# Antibody Fv substitutions against a bacterial NIPSNAP protein

The target was a bacterial NIPSNAP domain-containing protein, possibly just one domain of it.

Target sequence: MIYELREYRIKPGCLQEFVRFMDEELLPFQASKGVTVVGSFTVPQDPSRYVWIRAFANERERERICQAVYGSSEWEERFGPKCDELMEAQGLQVSLLEPTPGSRLQ

The site spanned a helical patch (Tyr70, Trp75, Pro81, Asp84), a loop from Glu88 to Gly91, and strand residues including Arg6, Arg9 and Leu92 to Val94.

Starting Fv: VH: EVQLVESGGGLVKPGGSLKLSCAASGFTEDLPYESWVRQTPEKRLEWVAMINTDILRTYYPDSVKGRFTISRDNAKNTLYLQMSSLRSEDTAMYYCARGGAGVGFSYWGQGTLVTVSA VL: DIQMTQSPASQSASLGESVTITCLASQTISNDLAWYQQKPGKSPQLLIYAASNLADGVPSRFSGSGSGTKFSFKISSLQAEDFVSYYCQQIRSYPFTFGGGTKLEIK

Modelled complex:
Amino acid sequence: MIYELREYRIKPGCLQEFVRFMDEELLPFQASKGVTVVGSFTVPQDPSRYVWIRAFANERERERICQAVYGSSEWEERFGPKCDELMEAQGLQVSLLEPTPGSRLQ
Amino acid sequence: EVQLVESGGGLVKPGGSLKLSCAASGFTEDLPYESWVRQTPEKRLEWVAMINTDILRTYYPDSVKGRFTISRDNAKNTLYLQMSSLRSEDTAMYYCARGGAGVGFSYWGQGTLVTVSA
Amino acid sequence: DIQMTQSPASQSASLGESVTITCLASQTISNDLAWYQQKPGKSPQLLIYAASNLADGVPSRFSGSGSGTKFSFKISSLQAEDFVSYYCQQIRSYPFTFGGGTKLEIK
Repeated sequence: MIYELREYRIKPGCLQEFVRFMDEELLPFQASKGVTVVGSFTVPQDPSRYVWIRAFANERERERICQAVYGSSEWEERFGPKCDELMEAQGLQVSLLEPTPGSRLQ
Repeated sequence: EVQLVESGGGLVKPGGSLKLSCAASGFTEDLPYESWVRQTPEKRLEWVAMINTDILRTYYPDSVKGRFTISRDNAKNTLYLQMSSLRSEDTAMYYCARGGAGVGFSYWGQGTLVTVSA
Repeated sequence: DIQMTQSPASQSASLGESVTITCLASQTISNDLAWYQQKPGKSPQLLIYAASNLADGVPSRFSGSGSGTKFSFKISSLQAEDFVSYYCQQIRSYPFTFGGGTKLEIK
């Protein structure tokens, strides 16, 4: 499994709207294309941060699924623009993660 | 060693087109924000395009929107800028640049000169 | 668009002196400001990010401060190689705008 830690900087006053958008719209859409949504989180002491983890079976599947998400008309016309509205510019950081031998996520 | 190498600049008449390339090598860090920045003869710096290569979103200032298109070939690790309907005001040294979240542009190429003249 | 007003446009100084360059943003940019150095005939190089953090390999005589709308960049104990051009840039919102630049000249 390939895991991605995704960290987003959110515009002031937009966190609650962004959480609803992710929970109700974008994460379900990503899951419908084959993304495994591991979890989504806020940081209690930092209302500018949203964090989520997604997973893929391997690099080939990651490429295929990401093309299905980000190459879609739904992304281009709706979800991408909504992210731009609510997120800070240059606000995305992605880190690849590997499970440790004792992790319940393998 | 990290390198960004621009090419494709030259002399073009107003209304013409050029395609710039930026070949990247030596990067071990994933930097999803890739940009073109130009410097005018008056030494003003202007950001003119960016792609977020992770989510495939592109961004342009109004001055070039509709005339310039940024794109990327992942297999070649090469960034492109397709310029059309060129104007004399587009005369500049064009740099490609990369940066991470919140950092600005950590890596710059050496630039390629575009001259738009009758 | 966020306008970045950089001052002074040029500054003369002697070796060993200190100089301060300022950038004013037309609206708050929090700490989303970078400072670049540009030597003649070369591309810009990042010196300072997030208003105050030195980029890797940048000498400690360079420093940045500020948040919100007012930012300062200082060079302490000027060396011969520092008499070049400097630019600020905001990366808070598109389009990412630069200050007009400051040319630092030796007296």

Numbering is sequential along each chain. Binder residues are marked heavy or light, and unmarked residues belong to the target. All structures and binding effects here were computed, and none was tested experimentally. Each trial was compared with the working design, the best so far, which began as the starting Fv.

## Trial 1: heavy Y33R/G100Y

Heavy Y33R/G100Y was predicted to bind far worse. Heavy Tyr33, in CDR-H1, had rested against Gln90 and Leu92 and hydrogen bonded to the backbone of Gly91 and Leu92. Heavy Gly100, in CDR-H3, had bonded to Gln90 through its backbone. The variant could not be placed reliably, so lost ring contacts and crowding were only possible explanations.

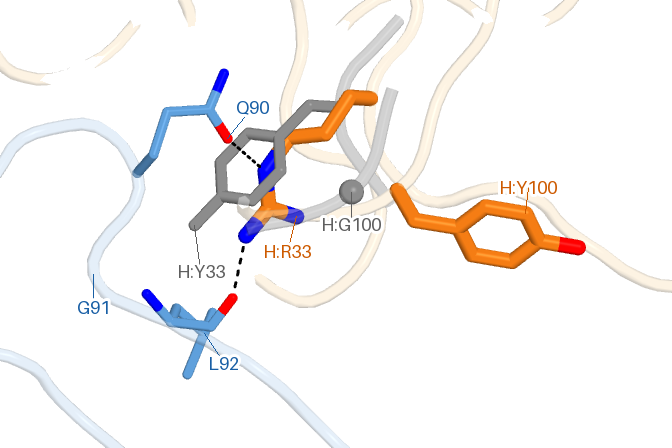
Heavy Y33R/G100Y near Gln90, Gly91 and Leu92, with old side chains gray, new ones orange and target residues blue. The close-ups each come from a single predicted structure, whose polar contacts are dashed; some don't hold up in repeat predictions, and the text doesn't count them.

## Trial 2: heavy Y33N/D54T

By the model, heavy Y33N/D54T was much less likely to bind. Heavy Asp54, in CDR-H2, had formed a salt bridge with Arg6, despite lying near the like-charged Glu4. Threonine lacks that charge, and asparagine lacks tyrosine's reach. No dependable binding mode emerged to show which mattered.

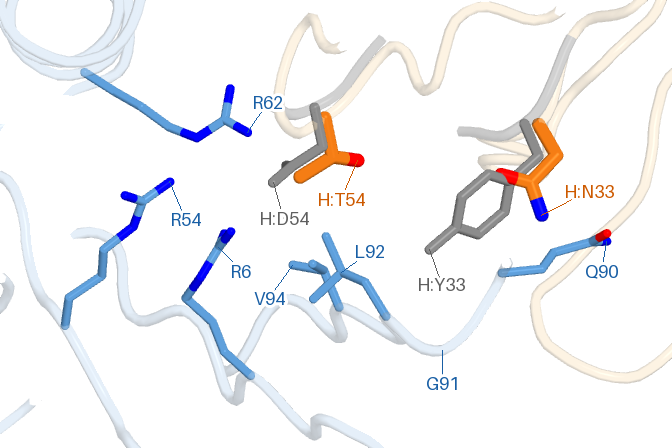
Heavy Y33N/D54T laid onto the earlier design's pose, near Arg6, Gln90 and Leu92.

## Trial 3: heavy G102T, light R92H

Pairing heavy G102T with light R92H gave far worse predicted binding. Light Arg92, in CDR-L3, had a salt bridge with Glu88, which histidine only grazed. Heavy Thr102 still bonded to Gln90, but no longer backbone to backbone as glycine had. Heavy Tyr33 also lost its hydrogen bonds, suggesting a wider disturbance along the target loop.

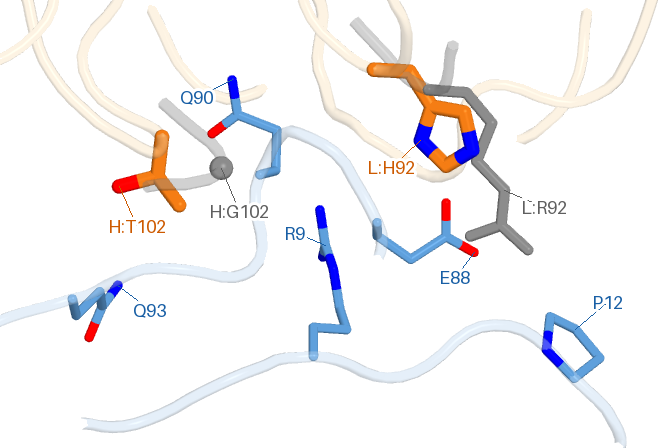
Heavy G102T and light R92H near Arg9, Glu88 and Gln90.

## Trial 4: heavy Y33W, light D32L

Heavy Y33W with light D32L was far less likely to bind, by the model. Tryptophan kept contact with Gln90 but lost the Leu92 contact and tyrosine's hydrogen bonds, so an aromatic ring alone seemed insufficient. Light Leu32, in CDR-L1, met Gln90 in place of aspartate's salt bridge to Arg9. The bridge from heavy Asp54 to Arg6 also disappeared.

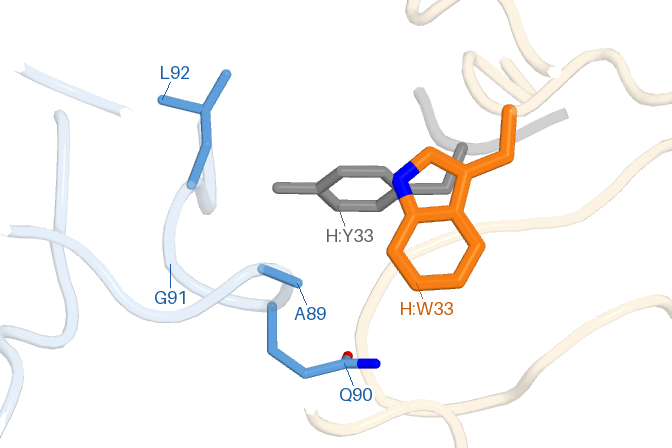
Heavy Y33W beside Ala89, Gln90, Gly91 and Leu92.

## Trial 5: heavy I55K, light D32H

Predicted binding was much worse with heavy I55K and light D32H. Heavy Ile55 had nestled against Tyr70 and Trp75, with a backbone hydrogen bond to the latter. Lysine plausibly suited this aromatic patch less well, and histidine removed the negative charge facing Arg9. The variant's placement was too uncertain to check either idea.

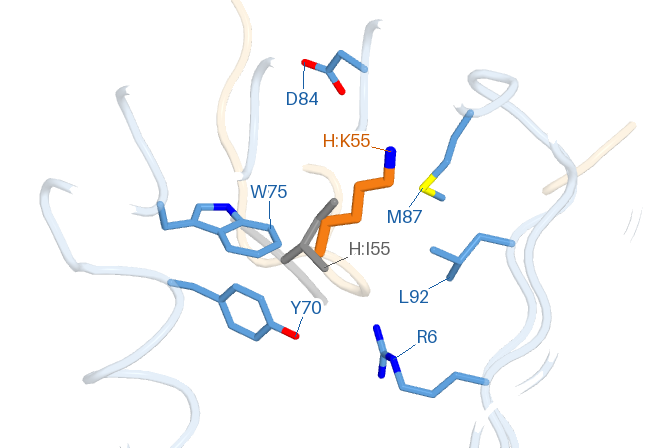
Heavy I55K near Tyr70 and Trp75.

## Trial 6: heavy R57S/A101S

Heavy R57S/A101S was also predicted to bind far worse. Heavy Arg57 had lain along Trp75, Gly80 and Pro81 and formed a salt bridge with Asp84, while heavy Ala101 touched Gln93. Serine has neither arginine's length nor its charge, a likely cost, although the model gave no trustworthy complex.

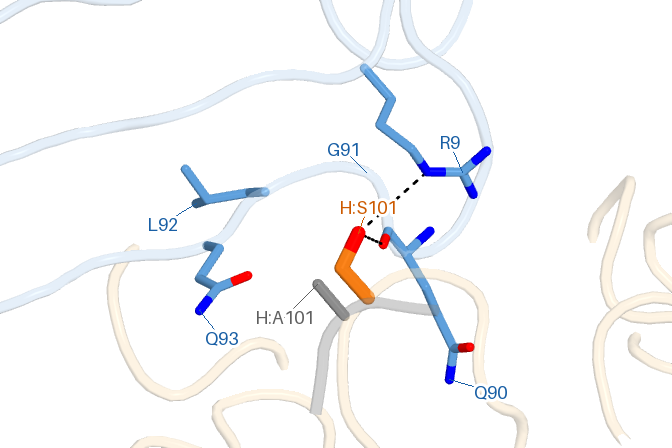
Heavy A101S near Gln90, Leu92 and Gln93.

## Trial 7: heavy P32I/E34S

Heavy P32I/E34S was predicted to bind better and became the working design. Heavy Pro32 had only brushed Leu92, whereas isoleucine settled against it, a natural pairing of hydrophobic side chains. Neither residue at heavy 34 made steady target contact, so any effect there was probably indirect. The two contributions were not separated.

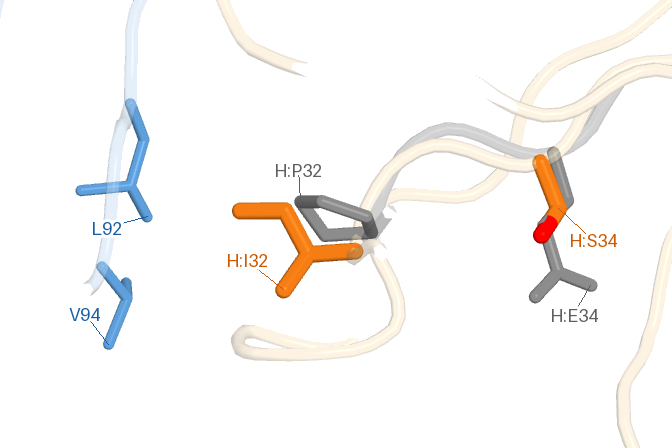
Heavy P32I/E34S with Leu92 and Val94.

## Trial 8: heavy Y33M/L56F

The model rated heavy Y33M/L56F much less likely to bind. Methionine, with no ring or hydroxyl, scarcely reached Gln90 and made none of tyrosine's hydrogen bonds. Heavy Phe56 contacted Tyr70 as leucine had. Heavy Ile32 lost its hold on Leu92, and heavy Asp54 its salt bridge to Arg6.

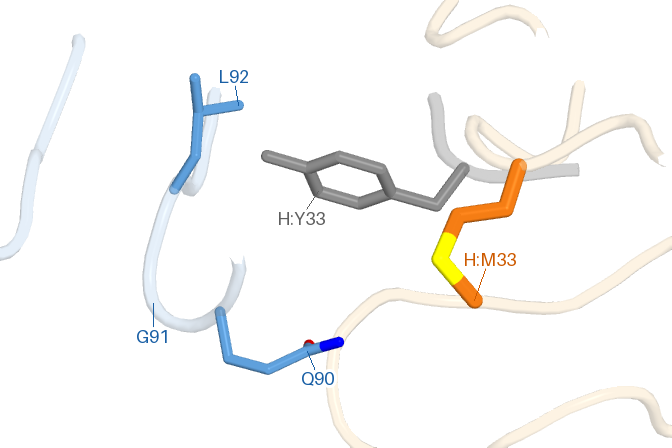
Heavy Y33M beside Gln90, Gly91 and Leu92.

## Trial 9: heavy G102R, light R92N

Heavy G102R with light R92N was more likely to bind, by the model, and both substitutions joined the working design. Heavy Arg102 kept glycine's backbone bond with Gln90, lay against Arg9, Glu88 and Gly91, and hydrogen bonded to the Ala89 backbone. Heavy Gly104 gained a bond to Gln90.

Light Asn92 gave up the Glu88 salt bridge but removed a positive charge near Arg9. Light Asp32 lost its bridge to Arg9 and sat near the like-charged Glu88. The fuller grip on the loop apparently outweighed these costs.

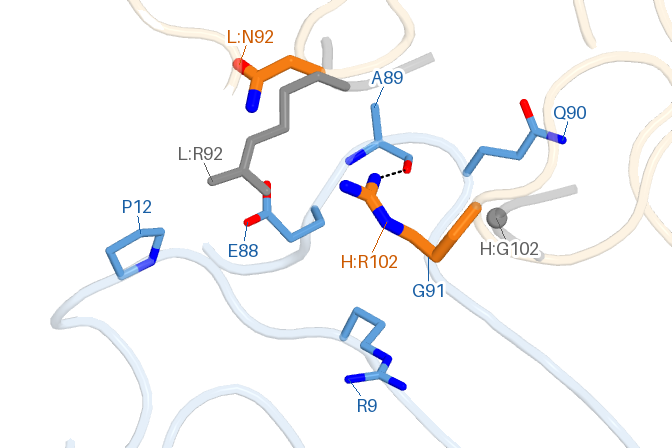
Heavy G102R and light R92N around Arg9, Glu88, Ala89 and Gln90.

## Trial 10: heavy Y59A, light F96Y

With heavy Y59A and light F96Y, predicted binding became far worse. Heavy Tyr59 had leaned on Asp84 and hydrogen bonded to it, a role alanine's methyl group cannot fill. Light Phe96 had contacted Ala89, where an added hydroxyl might fit poorly. Without a reliable structure, the cause stayed open.

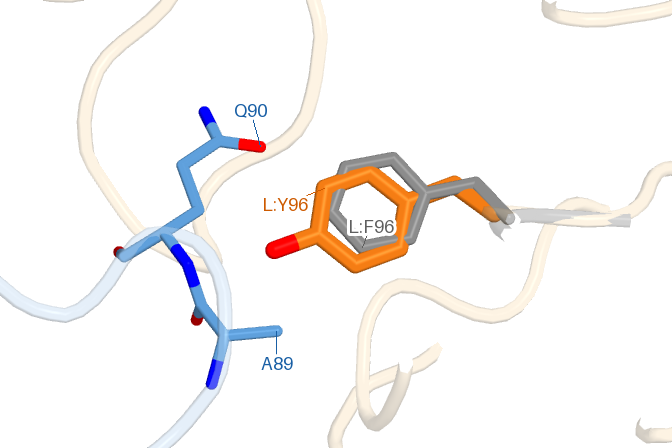
Light F96Y laid onto the earlier design's pose, beside Ala89 and Gln90.

## Trial 11: heavy I32R/A101V

Heavy I32R/A101V was much less likely to bind, by the model. Arginine only skimmed Leu92, where isoleucine had fitted closely, and valine lost alanine's firm contact with Gln93. Heavy Tyr33 came away from Leu92, and heavy Gly100 lost its Gln90 bond. The larger side chains may have kept the loops from seating.

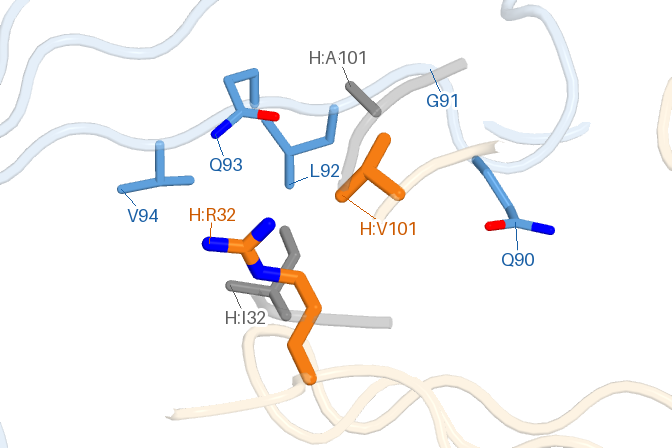
Heavy I32R/A101V along Gln90 to Val94.

## Trial 12: heavy R102K/V103I

Although chemically conservative, heavy R102K/V103I was predicted to bind far worse. Lysine kept a positive charge near Arg9 but lost arginine's close contacts and Ala89 bond, suggesting that the flat, hydrogen-bonding guanidinium group mattered beyond its charge. Heavy Ile103, like valine, hardly met Gln90. Heavy Tyr33 shifted its hydrogen bonding from Gly91 and Leu92 to Ala89.

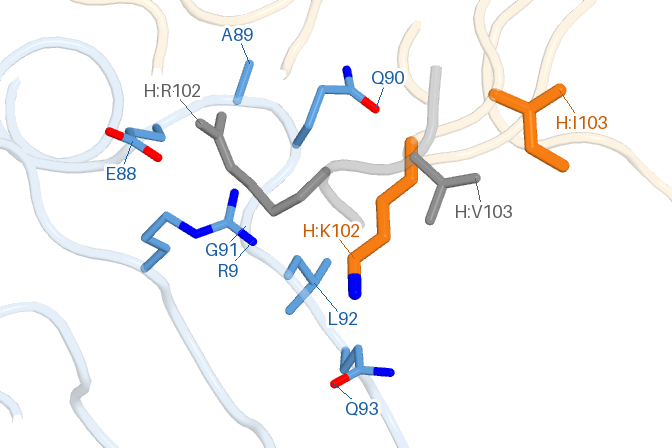
Heavy R102K/V103I near Arg9 and the stretch from Glu88 to Gln93.

## Trial 13: heavy Y59K/R102Y

Heavy Y59K/R102Y was predicted to bind worse. Heavy Lys59 replaced tyrosine's hydrogen bond to Asp84 with a salt bridge, a chemically reasonable exchange. Of arginine's contacts, heavy Tyr102 kept only Arg9, and heavy Gly100 and Gly104 lost their Gln90 bonds. The loosened CDR-H3 seemed the likelier cause.

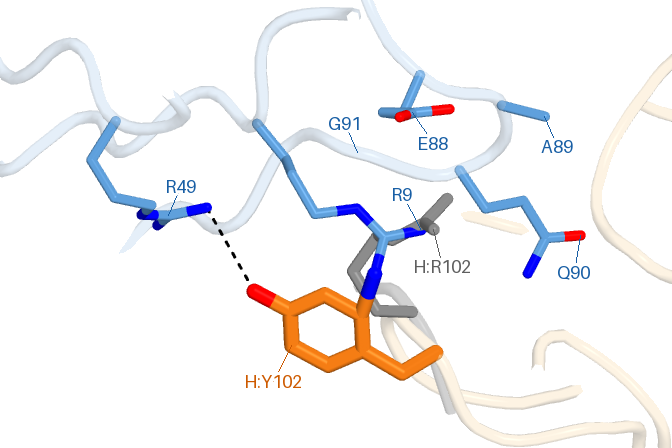
Heavy R102Y near Arg9, Glu88 and Gln90.

## Trial 14: heavy D30Y, light F96Q

Heavy D30Y with light F96Q was about as likely to bind, by the model, and was not kept. Heavy Tyr30 lay against Val94 and Leu96, where aspartate had made only glancing contact with the strand. Light Gln96 traded the Ala89 contact for a hydrogen bond to Gln90. Heavy Arg102 lost its hold on Glu88, Ala89 and Gly91, so gains and losses may have canceled.

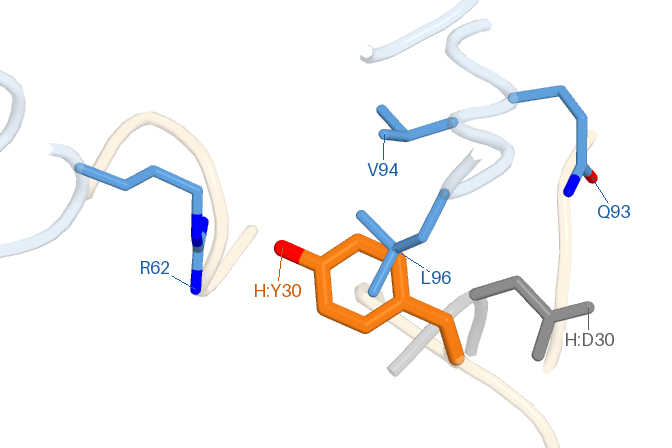
Heavy D30Y near Gln93, Val94 and Leu96.

## Trial 15: heavy M50L/A101Q

For heavy M50L/A101Q, the prediction was far worse binding. Leucine lost methionine's faint contact with Gln90. Heavy Gln101 left Gln93, contacted Leu92 and bonded to the Ala89 and Leu92 backbone. Meanwhile heavy Tyr33 lost its bonds to Gly91 and Leu92, and heavy Ile32 left Leu92, so the new contacts appeared to displace more useful ones.

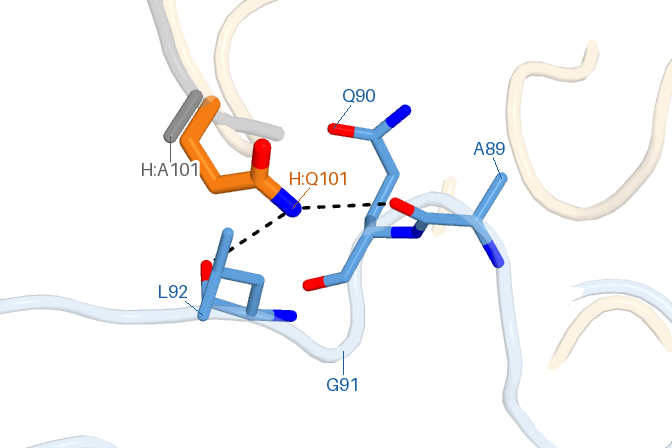
Heavy A101Q near Ala89 to Leu92, with the old binder laid onto the new pose.

## Trial 16: heavy N52S/I55H

The model made heavy N52S/I55H far less likely to bind. Heavy Asn52 had been marginal against Leu92, though it might have shaped CDR-H2. Histidine, like lysine earlier, put a more polar group where heavy Ile55 met Tyr70 and Trp75. The binding mode was again unresolved, leaving both explanations tentative.

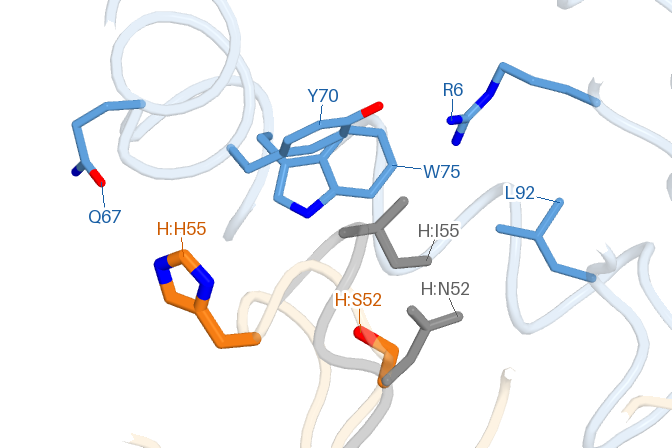
Heavy N52S/I55H laid onto the earlier design's pose, near Tyr70, Trp75 and Leu92.

## Trial 17: heavy D54Q/A101L

Heavy D54Q/A101L was predicted to bind much worse, and the Fv shifted on the target. Neutral heavy Gln54 gave up the Arg6 salt bridge and bonded to the Val94 backbone, while heavy Leu101 met Gln90 instead of Gln93. Heavy Ile32 lost Leu92 and heavy Tyr33 its bonds to the target backbone. Lost charge pairing and added bulk could both have contributed.

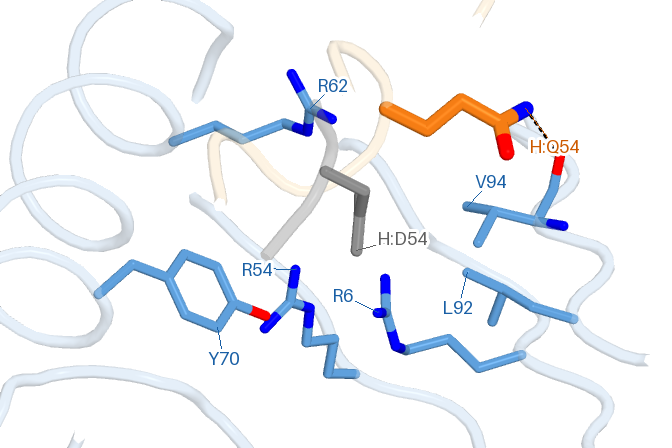
Heavy D54Q near Arg6, Leu92 and Val94.

## Trial 18: heavy S34G, light N92L

Heavy S34G with light N92L was less likely to bind, by the model. Heavy 34 still made no steady target contact. Light Leu92 engaged Glu88 more closely than asparagine had and formed a backbone bond with Ala89. Heavy Arg102 lost its contacts with those same residues, suggesting competition for the loop.

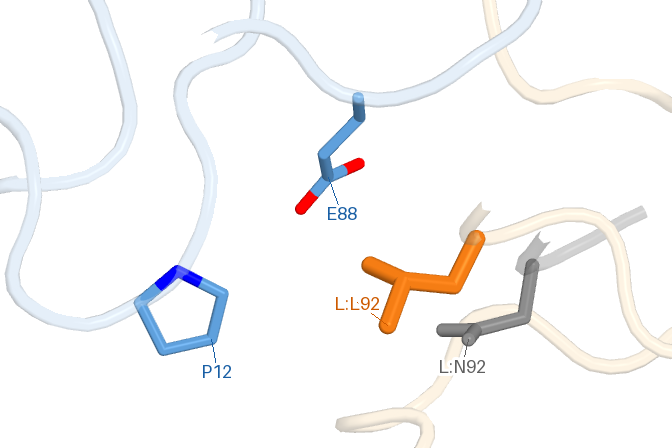
Light N92L with Pro12 and Glu88.

## The resulting design

The best design overall came from trial 9, carrying heavy P32I/E34S/G102R and light R92N. It was predicted to bind far better than the starting Fv, with a confidently modeled interface.

Final Fv: VH: EVQLVESGGGLVKPGGSLKLSCAASGFTEDLIYSSWVRQTPEKRLEWVAMINTDILRTYYPDSVKGRFTISRDNAKNTLYLQMSSLRSEDTAMYYCARGGARVGFSYWGQGTLVTVSA VL: DIQMTQSPASQSASLGESVTITCLASQTISNDLAWYQQKPGKSPQLLIYAASNLADGVPSRFSGSGSGTKFSFKISSLQAEDFVSYYCQQINSYPFTFGGGTKLEIK

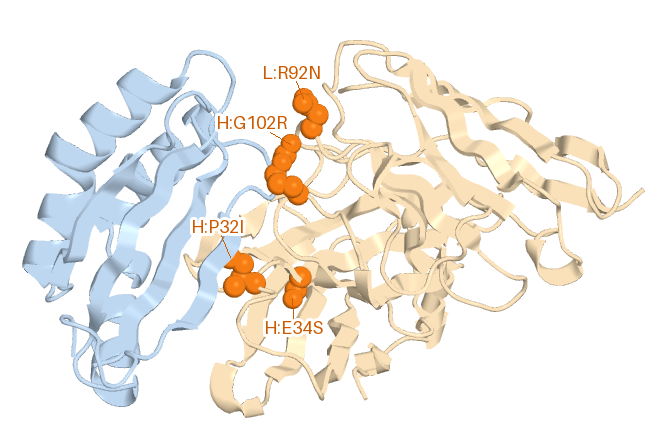
The final complex, with the target pale blue, the binder pale orange and side chains that differ from the start as orange spheres.

## What this target wants

Because substitutions came in pairs, preferences at single positions are inferences. The predictions favored a close grip on Glu88 to Leu92, much of it through the target's backbone. That meant tyrosine at heavy 33 for its ring and hydroxyl, hydrophobic isoleucine at heavy 32 against Leu92, and arginine at heavy 102 along the loop, paired with small, neutral asparagine at light 92. Heavy Gly100 and Gly104 supplied backbone bonds to Gln90, heavy Ala101 fitted beside Gln93, and light Tyr94 and Phe96 covered Ala89.

In CDR-H2, the predictions favored an acidic heavy 54 facing Arg6 and hydrophobic heavy 55 and 56 against the aromatic patch. Heavy Arg57 and Tyr59 provided a positive charge and a hydrogen-bond donor for Asp84.

The predictions disfavored pairs that replaced heavy Tyr33 or Arg102, enlarged heavy Ala101, neutralized heavy Asp54 or made heavy 55 polar. New contacts did not help when they came at the expense of the existing hold on the target loop.